# Tuning a minibinder against a THAP domain, swap by swap

The target, a THAP-type domain-containing protein from Endopterygota: MVGCSAYGCKNRSEQGFLMKVFPRDPERRKQWIAKVRRDDWTPTNKSNLCEIHFEPEMWEKTRQDGTRKLKCNAVPTIFSFIQAKPKREPPT

The starting design, a 92-residue minibinder: SGFYERLMDLANDIFDEVDAIKAKKGGKKPSDKELDKIARKAVRKHLKGLKNLKAAEKDAAKAVRGYFNSPKYNADPDDLADVVKEAVKKYQ

Backbone model:
């Protein structure tokens, strides 16, 4: 049972979300760390991101049990802090 | 709680042990004997519910050795989990 490492994400494996560990490859690991954008944080080897943070094209074919692999170059790009929000109006 | 989650936990433990041995040996990969020991330990820890656990350990160890000795070996726990899943499929 593991939880998602993305800031503000409460998704956990016991809720049915597919979880993906951070890459062991140093270059890919740096890419994921950069995308997650958490200050003073480094993933452990048990750190995970849930499936919602990856665009559909980052995935290989879904297995018959409903699990799926990320492509070897997959990076997470879907985070709440990236979604555009209306710019607050200047103070009056 | 699911079998996939246990396979992922197994794969992560195997990578952790492999990485620890590489660190001790100045980057050299583990021997076949070391890989066998690591694989069997991980199966006993994470896959206790398999039928004929000793045979499952043997088949998983063979698959793990094949994985880490492959010239196209990818440092991805999801790939290792798939390899072990196929090796122990008949013991489910």
């Amino acid at each position: 049972m593991v939880g998602c490492s993305a800031y503000g994400c409460k998704n956990r494996s016991e809720q049915g979300f597919l979880m993906k560990v951070f890459p062991r490859d140093p270059e890919r690991r740096k890419q994921w760390i950069a995308k997650v954008r958490r200050d003073d944080w480094t993933p452990t080897n048990k750190s995970n991101l849930c499936e919602i943070h990856f665009e559909p094209e980052m995935w290989e074919k879904t297995r018959q049990d409903g699990t799926r692999k990320l492509k070897c170059n997959a990076v997470p790009t879907i985070f709440s802090f990236i979604q555009a929000k209306p710019k607050r109006e200047p103070p009056t | 709680s699911g079998f996939y989650e246990r396979l992922m936990d197994l794969a992560n433990d195997i990578f952790d042990e492999v990485d620890a041995i590489k660190a001790k040996k100045g980057g050299k990969k583990p021997s076949d004997k070391e890989l066998d020991k690591i694989a069997r330990k991980a199966v006993r820890k994470h896959l206790k519910g398999l039928k004929n656990l000793k045979a499952a350990e043997k088949d998983a160890a063979k698959a793990v050795r094949g994985y880490f000795n492959s010239p196209k070996y990818n440092a991805d726990p999801d790939d290792l989990a798939d390899v072990v899943k196929e090796a122990v499929k008949k013991y489910q």

The site was rich in positive charge, and the binder met it with two helices. From helix 1, N12, F15, D16 and D19 gathered around the target's loop residue R24, while Y4 reached target K20 and T67. From helix 4, D78, D79 and D82 formed salt bridges across the target's strand residues K20, R63 and K69.

All structures and binding changes here were computed from modelled interfaces, not measured. Each round altered the working design, meaning the best one so far, and residues named in swaps always belong to the binder.

## Round 1: E5A and N12A

E5A with N12A was predicted to weaken the association with the target. In helix 1, E5 had only grazed target M1 and S13, but N12 had hydrogen-bonded to target R24. Alanine has no side-chain group to make that bond, a plausible cost, though the variant had no reliable pose to inspect. The starting design stayed.

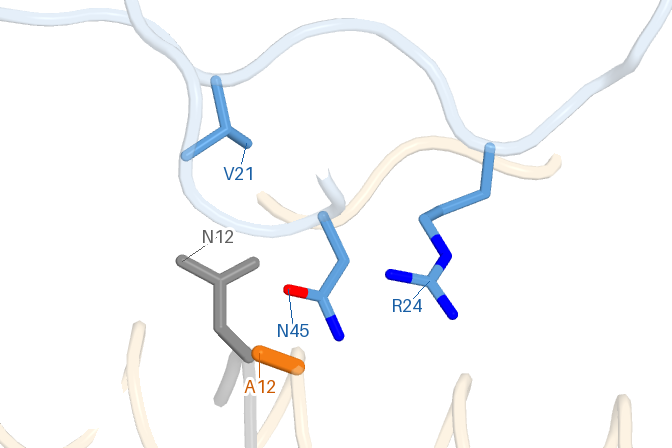
N12A near target V21, R24 and N45, with the old side chain gray, the new one orange and target residues blue. Here and below, any dashes link polar atoms that lie close in one sampled model; the discussion ignores those that don't recur across predictions.

## Round 2: Y4F and D78F

Y4F with D78F seemed, in the model, to strongly disfavor complex formation. Y4 had hydrogen-bonded to target K20, and D78 had formed salt bridges with K20 and R63. The phenylalanines removed both a hydroxyl and a negative charge, perhaps leaving these basic residues without partners. No trustworthy pose emerged, and the pair was dropped.

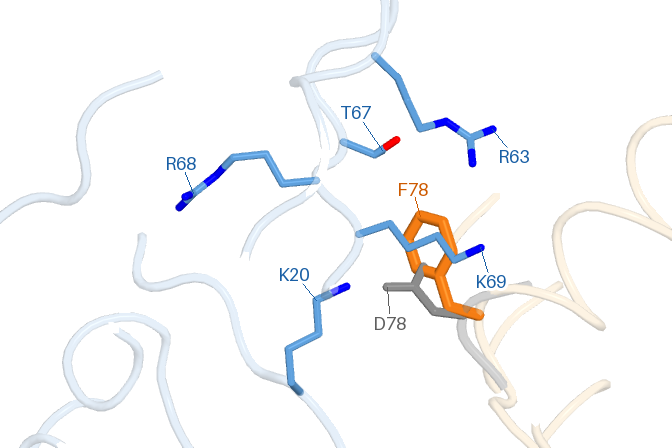
D78F among target K20, R63, T67, R68 and K69.

## Round 3: E5Q and D78P

The predicted affinity conferred by E5Q and D78P trailed far behind the working design's. Glutamine was a mild change at a marginal contact. Proline, however, removed D78's salt bridges and could have strained helix 4. With the complex uncertain, neither effect could be confirmed.

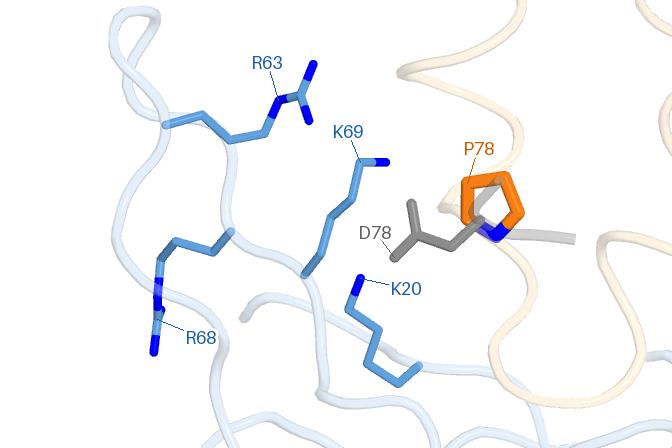
D78P beside target K20, R63, R68 and K69.

## Round 4: Y4N and E5H

Y4N with E5H was flagged for a possible loss of predicted affinity. Asparagine is much shorter than tyrosine and probably could not both reach target K20 and lie against T67. Histidine also removed the neighboring negative charge. The model could not settle on a pose, and neither swap was kept.

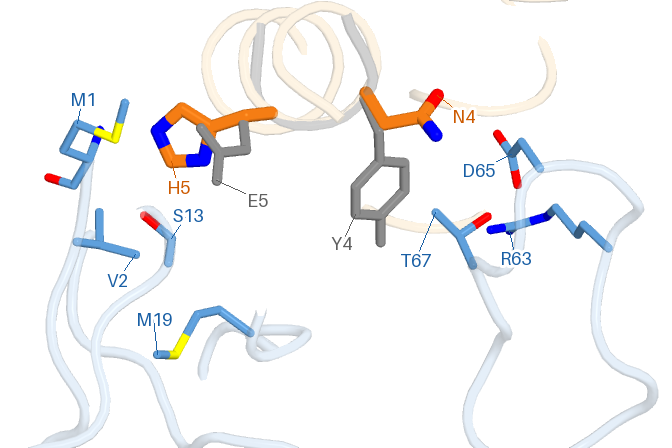
Y4N and E5H laid onto the earlier design's pose, near target M1, S13, R63, D65 and T67.

## Round 5: E5F and D19H

With E5F and D19H, computed affinity fell sharply. D19 had formed a salt bridge from helix 1 to target R24, which a mostly neutral histidine would struggle to replace. Losing two acids opposite a basic site may have hurt, although no dependable structure was available to show it.

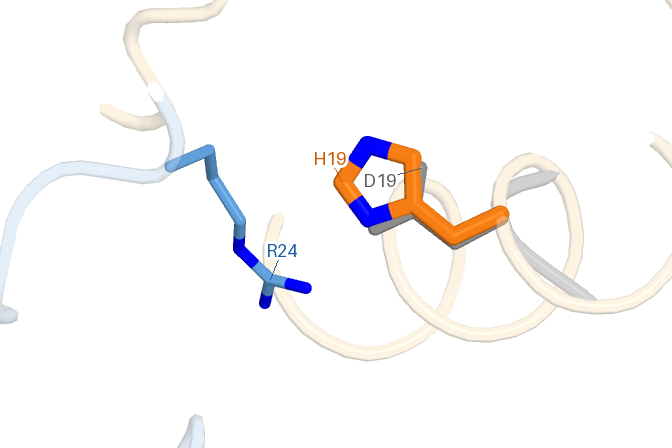
D19H laid onto the earlier design's pose, facing target R24.

## Round 6: G2S and P77V

The variant with G2S and P77V was predicted to bind more avidly than the working design. Position 2, in the opening loop, had no lasting target contact before or after. In helix 4, proline had rested against target V21 and R24, whereas valine rested against V21 alone. Binder N12 also gained a hydrogen bond to the target's N45 backbone.

A small hydrophobic group suits a neighbor like V21 and may have helped the binder settle, but the swaps were not tested separately. Both entered the working design.

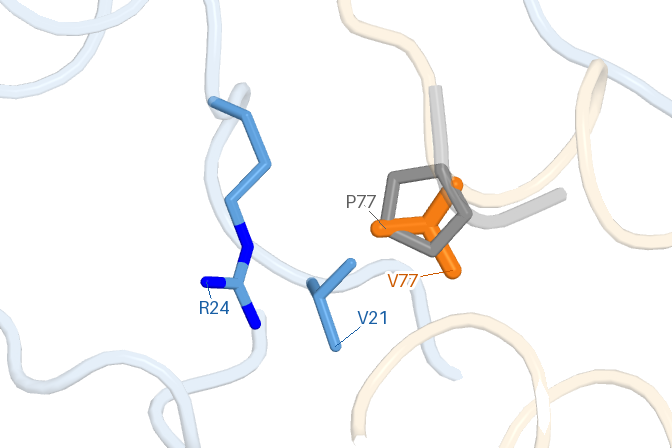
P77V next to target V21 and R24.

## Round 7: Y4L and K85D

Y4L with K85D weakened the modelled association. Tyrosine had touched target L18 and T67 and hydrogen-bonded to K20; leucine kept only T67. In helix 4, K85 had by now only brushed target D65, and aspartate made no stable contact. Binder N12 also lost its new bond to N45. The thinner contacts along helix 1 offered a likely explanation, and the working design stood.

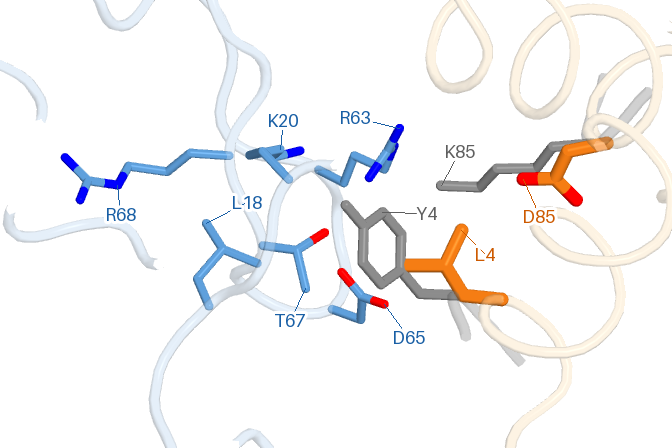
Y4L and K85D with target L18, K20, R63, D65, T67 and R68.

## Round 8: D16Y and D82E

D16Y with D82E appeared to strongly disfavor the predicted complex. D16 had formed salt bridges with target R24 and K46 and a hydrogen bond with N45, while D82 had paired with R63 and K69. Tyrosine put a bulky neutral ring into a charged network, whereas glutamate kept the charge and added length. The former looked more disruptive, but the pose was too uncertain to tell.

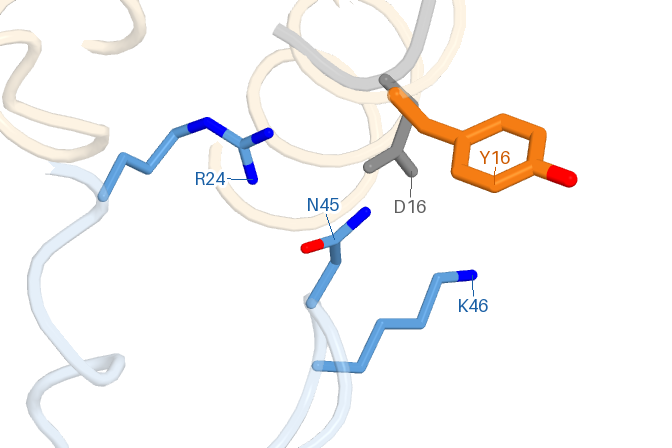
D16Y facing target R24, N45 and K46.

## Round 9: D76E and V77I

The affinity computed for D76E with V77I lay far below the working design's. Loop residue D76 had formed a salt bridge with target R28, and V77 had sat against V21. Each swap added just one carbon, so the loss might reflect a tight fit here. There was no credible pose to check.

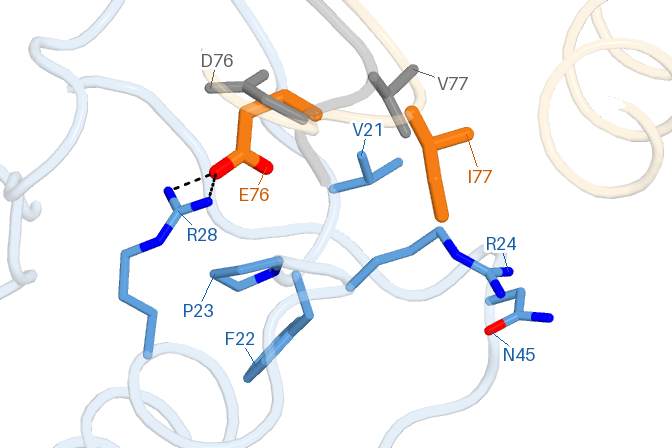
V77I and D76E near target V21, F22, P23, R24, R28 and N45.

## Round 10: Y4H and A75R

The model flagged Y4H with A75R for a possible affinity loss. Histidine kept none of tyrosine's contacts with target L18, K20 and T67. Loop residue A75 had lain against target R24, but arginine only skimmed R24 and D25, perhaps repelled by R24's like charge.

The binder shifted. Its D9 found target K46, but D16 lost its bond to N45 and D78 its salt bridge to R63. The variant was set aside.

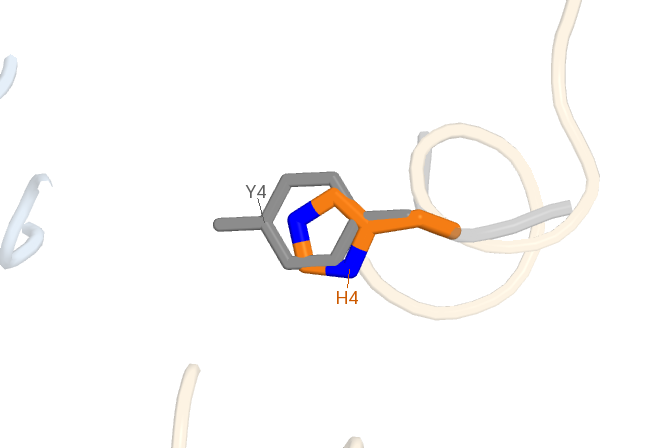
Y4H with the old binder laid onto the new pose, where no target residue is close enough to be drawn.

## Round 11: A75E and K85A

With A75E and K85A, predicted affinity increased. Glutamate lay against target R24 as alanine had, with no salt bridge, and position 85 gave up its faint touch on D65. The larger changes came elsewhere: binder S2 gained a hydrogen bond to D65, and Y4 left L18 and K20 for R63.

Both swaps made the binder more negative, which may have suited this basic surface, though the local contacts did not explain the gain. Both were carried forward.

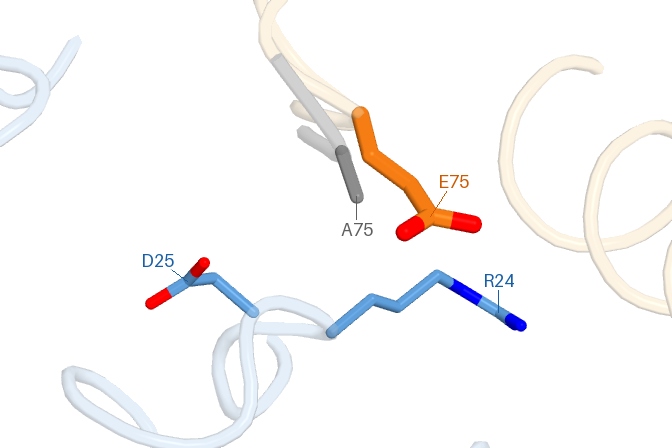
A75E beside target R24 and D25.

## Round 12: Y4S and G66D

The Y4S and G66D variant was expected to bind far less avidly than the working design. Y4 had been lying against target R63, D65 and T67, a surface that serine is too small to cover. G66, in helix 3, had no regular target contact, so aspartate there may have acted through the binder's fold. The model could not place this variant reliably.

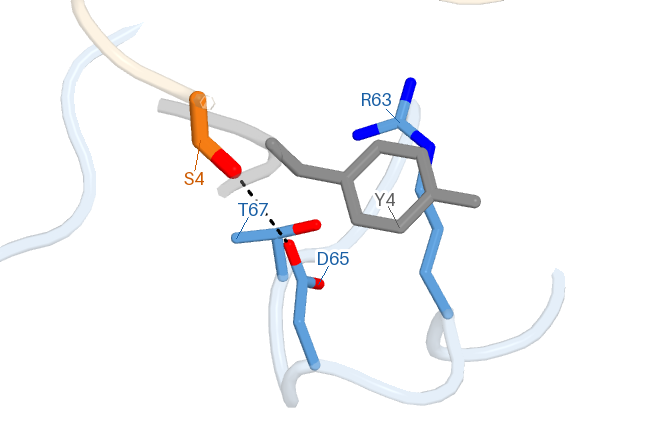
Y4S near target R63, D65 and T67.

## Round 13: N12S and D79S

N12S with D79S greatly weakened the computed association. Serine 12 kept the hydrogen bond to the target's N45 backbone and touched N45 and K46, but lost the bond to R24. Serine 79 could not replace the salt bridge to target K69. The pose moved, and binder S2 let go of D65. Loosening both helices at once was probably too costly.

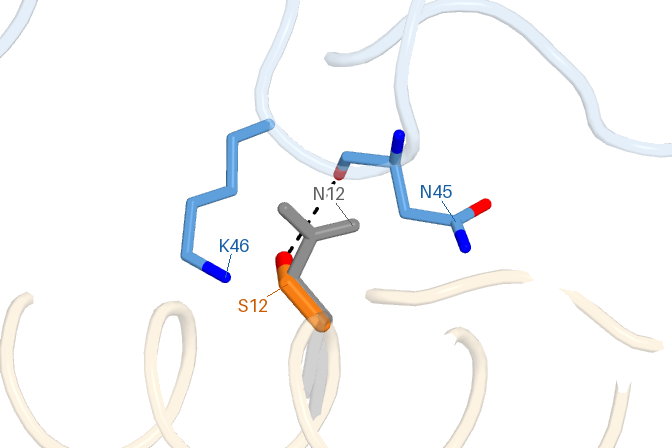
N12S near target N45 and K46, with the old binder laid onto the new pose.

## Round 14: Y4Q and F15K

Y4Q with F15K seemed to make the modelled complex much less favorable. Glutamine held none of tyrosine's contacts. Lysine still lay against target R24, but it replaced an aromatic ring, a good partner for arginine, with a like charge. That mismatch may have contributed as the binder shifted, breaking its S2 bond to target D65 and its D13 salt bridge to K46.

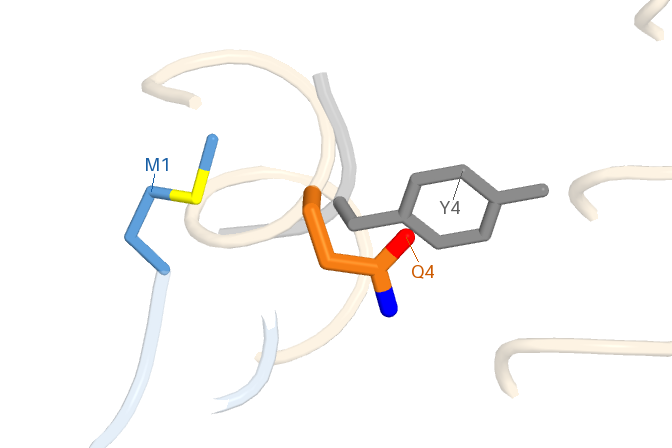
Y4Q near target M1, with the old binder laid onto the new pose.

## Round 15: D79E and D82E

Predicted affinity with D79E and D82E fell well short of the working design's. D79 had paired with target K69, and D82 with K61, R63 and K69. Both charges survived, yet no convincing pose did. This suggested that side-chain length mattered on this face of helix 4, at one position or both.

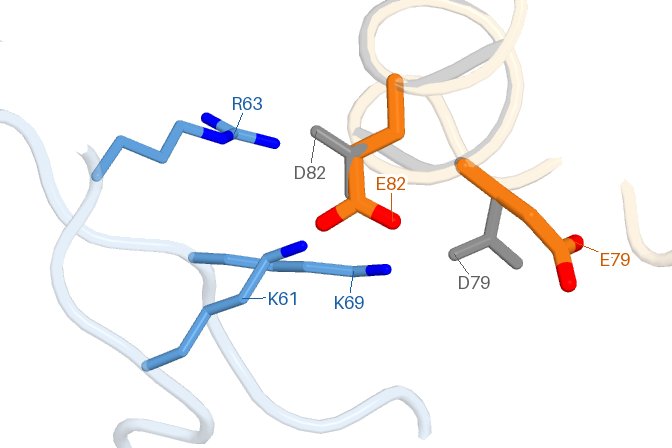
D82E and D79E laid onto the earlier design's pose, opposite target K61, R63 and K69.

## Round 16: Y4E and N12Y

Y4E with N12Y raised a flag for a possible large loss of predicted affinity. Glutamate left target R63, D65 and T67 and merely brushed M1. Tyrosine 12 bonded to the target's N45 backbone but not to R24, like serine before it. The pose slid again, suggesting that these replacements could not hold helix 1 in place.

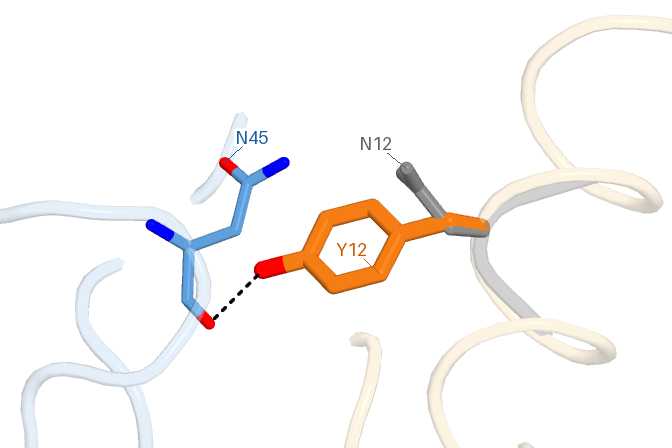
N12Y against target N45, with the old binder laid onto the new pose.

## Round 17: F15S and V77L

Modelled affinity dropped steeply with F15S and V77L. Serine scarcely reached target R24, where phenylalanine had offered a broad face. Leucine kept the contact with V21 and added R24, while binder Y4 lost T67. The missing ring was a likely cause, though crowding by leucine could not be excluded.

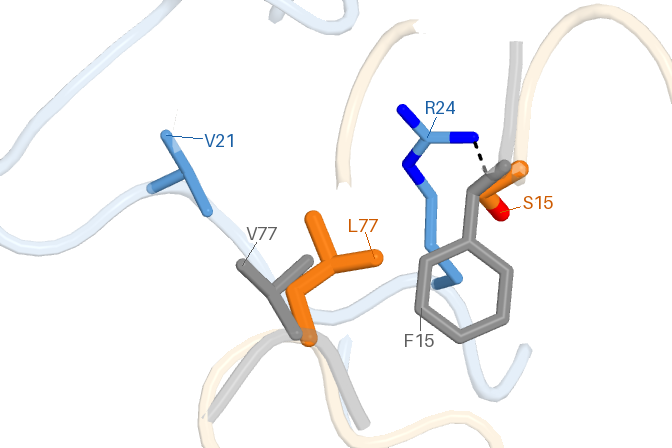
V77L and F15S around target V21 and R24.

## Round 18: S2Y and E5H

The S2Y and E5H variant was predicted to bind less avidly than the working design. Serine had hydrogen-bonded to target D65, which tyrosine hardly touched. Histidine improved on E5's glancing contacts, bonding to D65 and resting on T67. Those gains apparently did not offset losing the serine or the negative charge, and the pair was not kept.

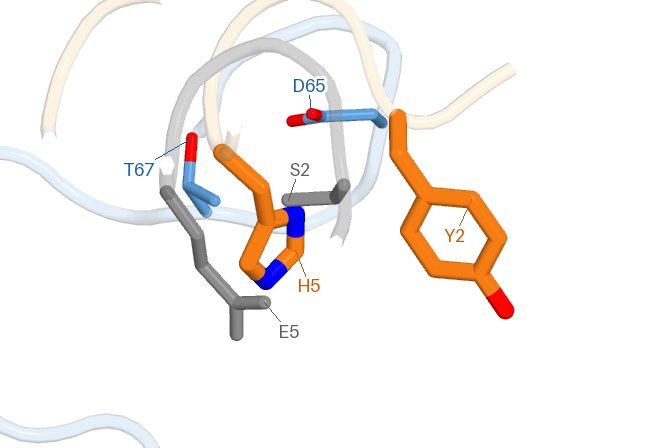
E5H and S2Y beside target D65 and T67.

## Round 19: M8E and D78A

M8E with D78A was predicted to strengthen the association greatly. In helix 1, methionine had only grazed target K20 and R63; glutamate formed salt bridges with both. Alanine 78 gave up its bridges to those same residues but kept a backbone hydrogen bond to R63 and its contact with K69. Binder E5 also settled against target L18 and T67, while Y4 left T67.

In effect, the charge moved from helix 4 to helix 1. This may explain why D78 could be spared here, when rounds 2 and 3 supplied no substitute acid and used more awkward replacements. Neither swap was tested alone, and both were kept.

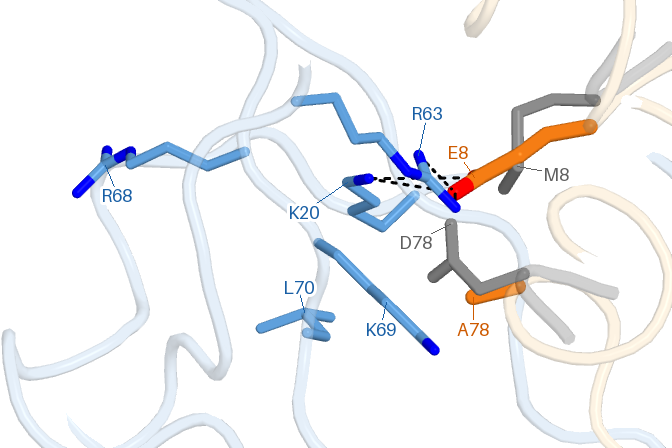
D78A and M8E with target K20, R63, R68, K69 and L70.

## What this target wants

The best design carried G2S, M8E, A75E, P77V, D78A and K85A. It had a confidently modelled interface and was predicted to bind far better than the start.

Its sequence: SSFYERLEDLANDIFDEVDAIKAKKGGKKPSDKELDKIARKAVRKHLKGLKNLKAAEKDAAKAVRGYFNSPKYNEDVADLADVVAEAVKKYQ

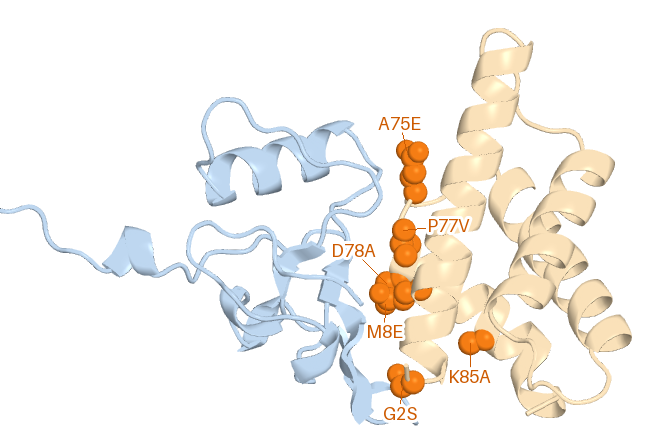
The final complex, with the target pale blue, the binder pale orange and side chains that differ from the start as orange spheres.

Because swaps came in pairs, the lessons for single positions are inferences. Along helix 1, the predictions favored surrounding target R24 with an aromatic ring at 15, aspartates at 16 and 19, and an asparagine at 12 that also reached N45. Target K20 and R63 were best served by glutamate at 8 combined with alanine at 78. Helix 4 did best with short acids at 79 and 82, facing the K61, R63 and K69 patch, and a compact valine at 77 against V21. Near target D65, the favored pair was serine at 2 and tyrosine at 4; every variant that replaced that tyrosine fared worse.

The predictions argued against placing positive charge near R24, removing an interface acid without a substitute, and lengthening the side chains at 76, 77, 79 and 82, even when their chemistry stayed the same.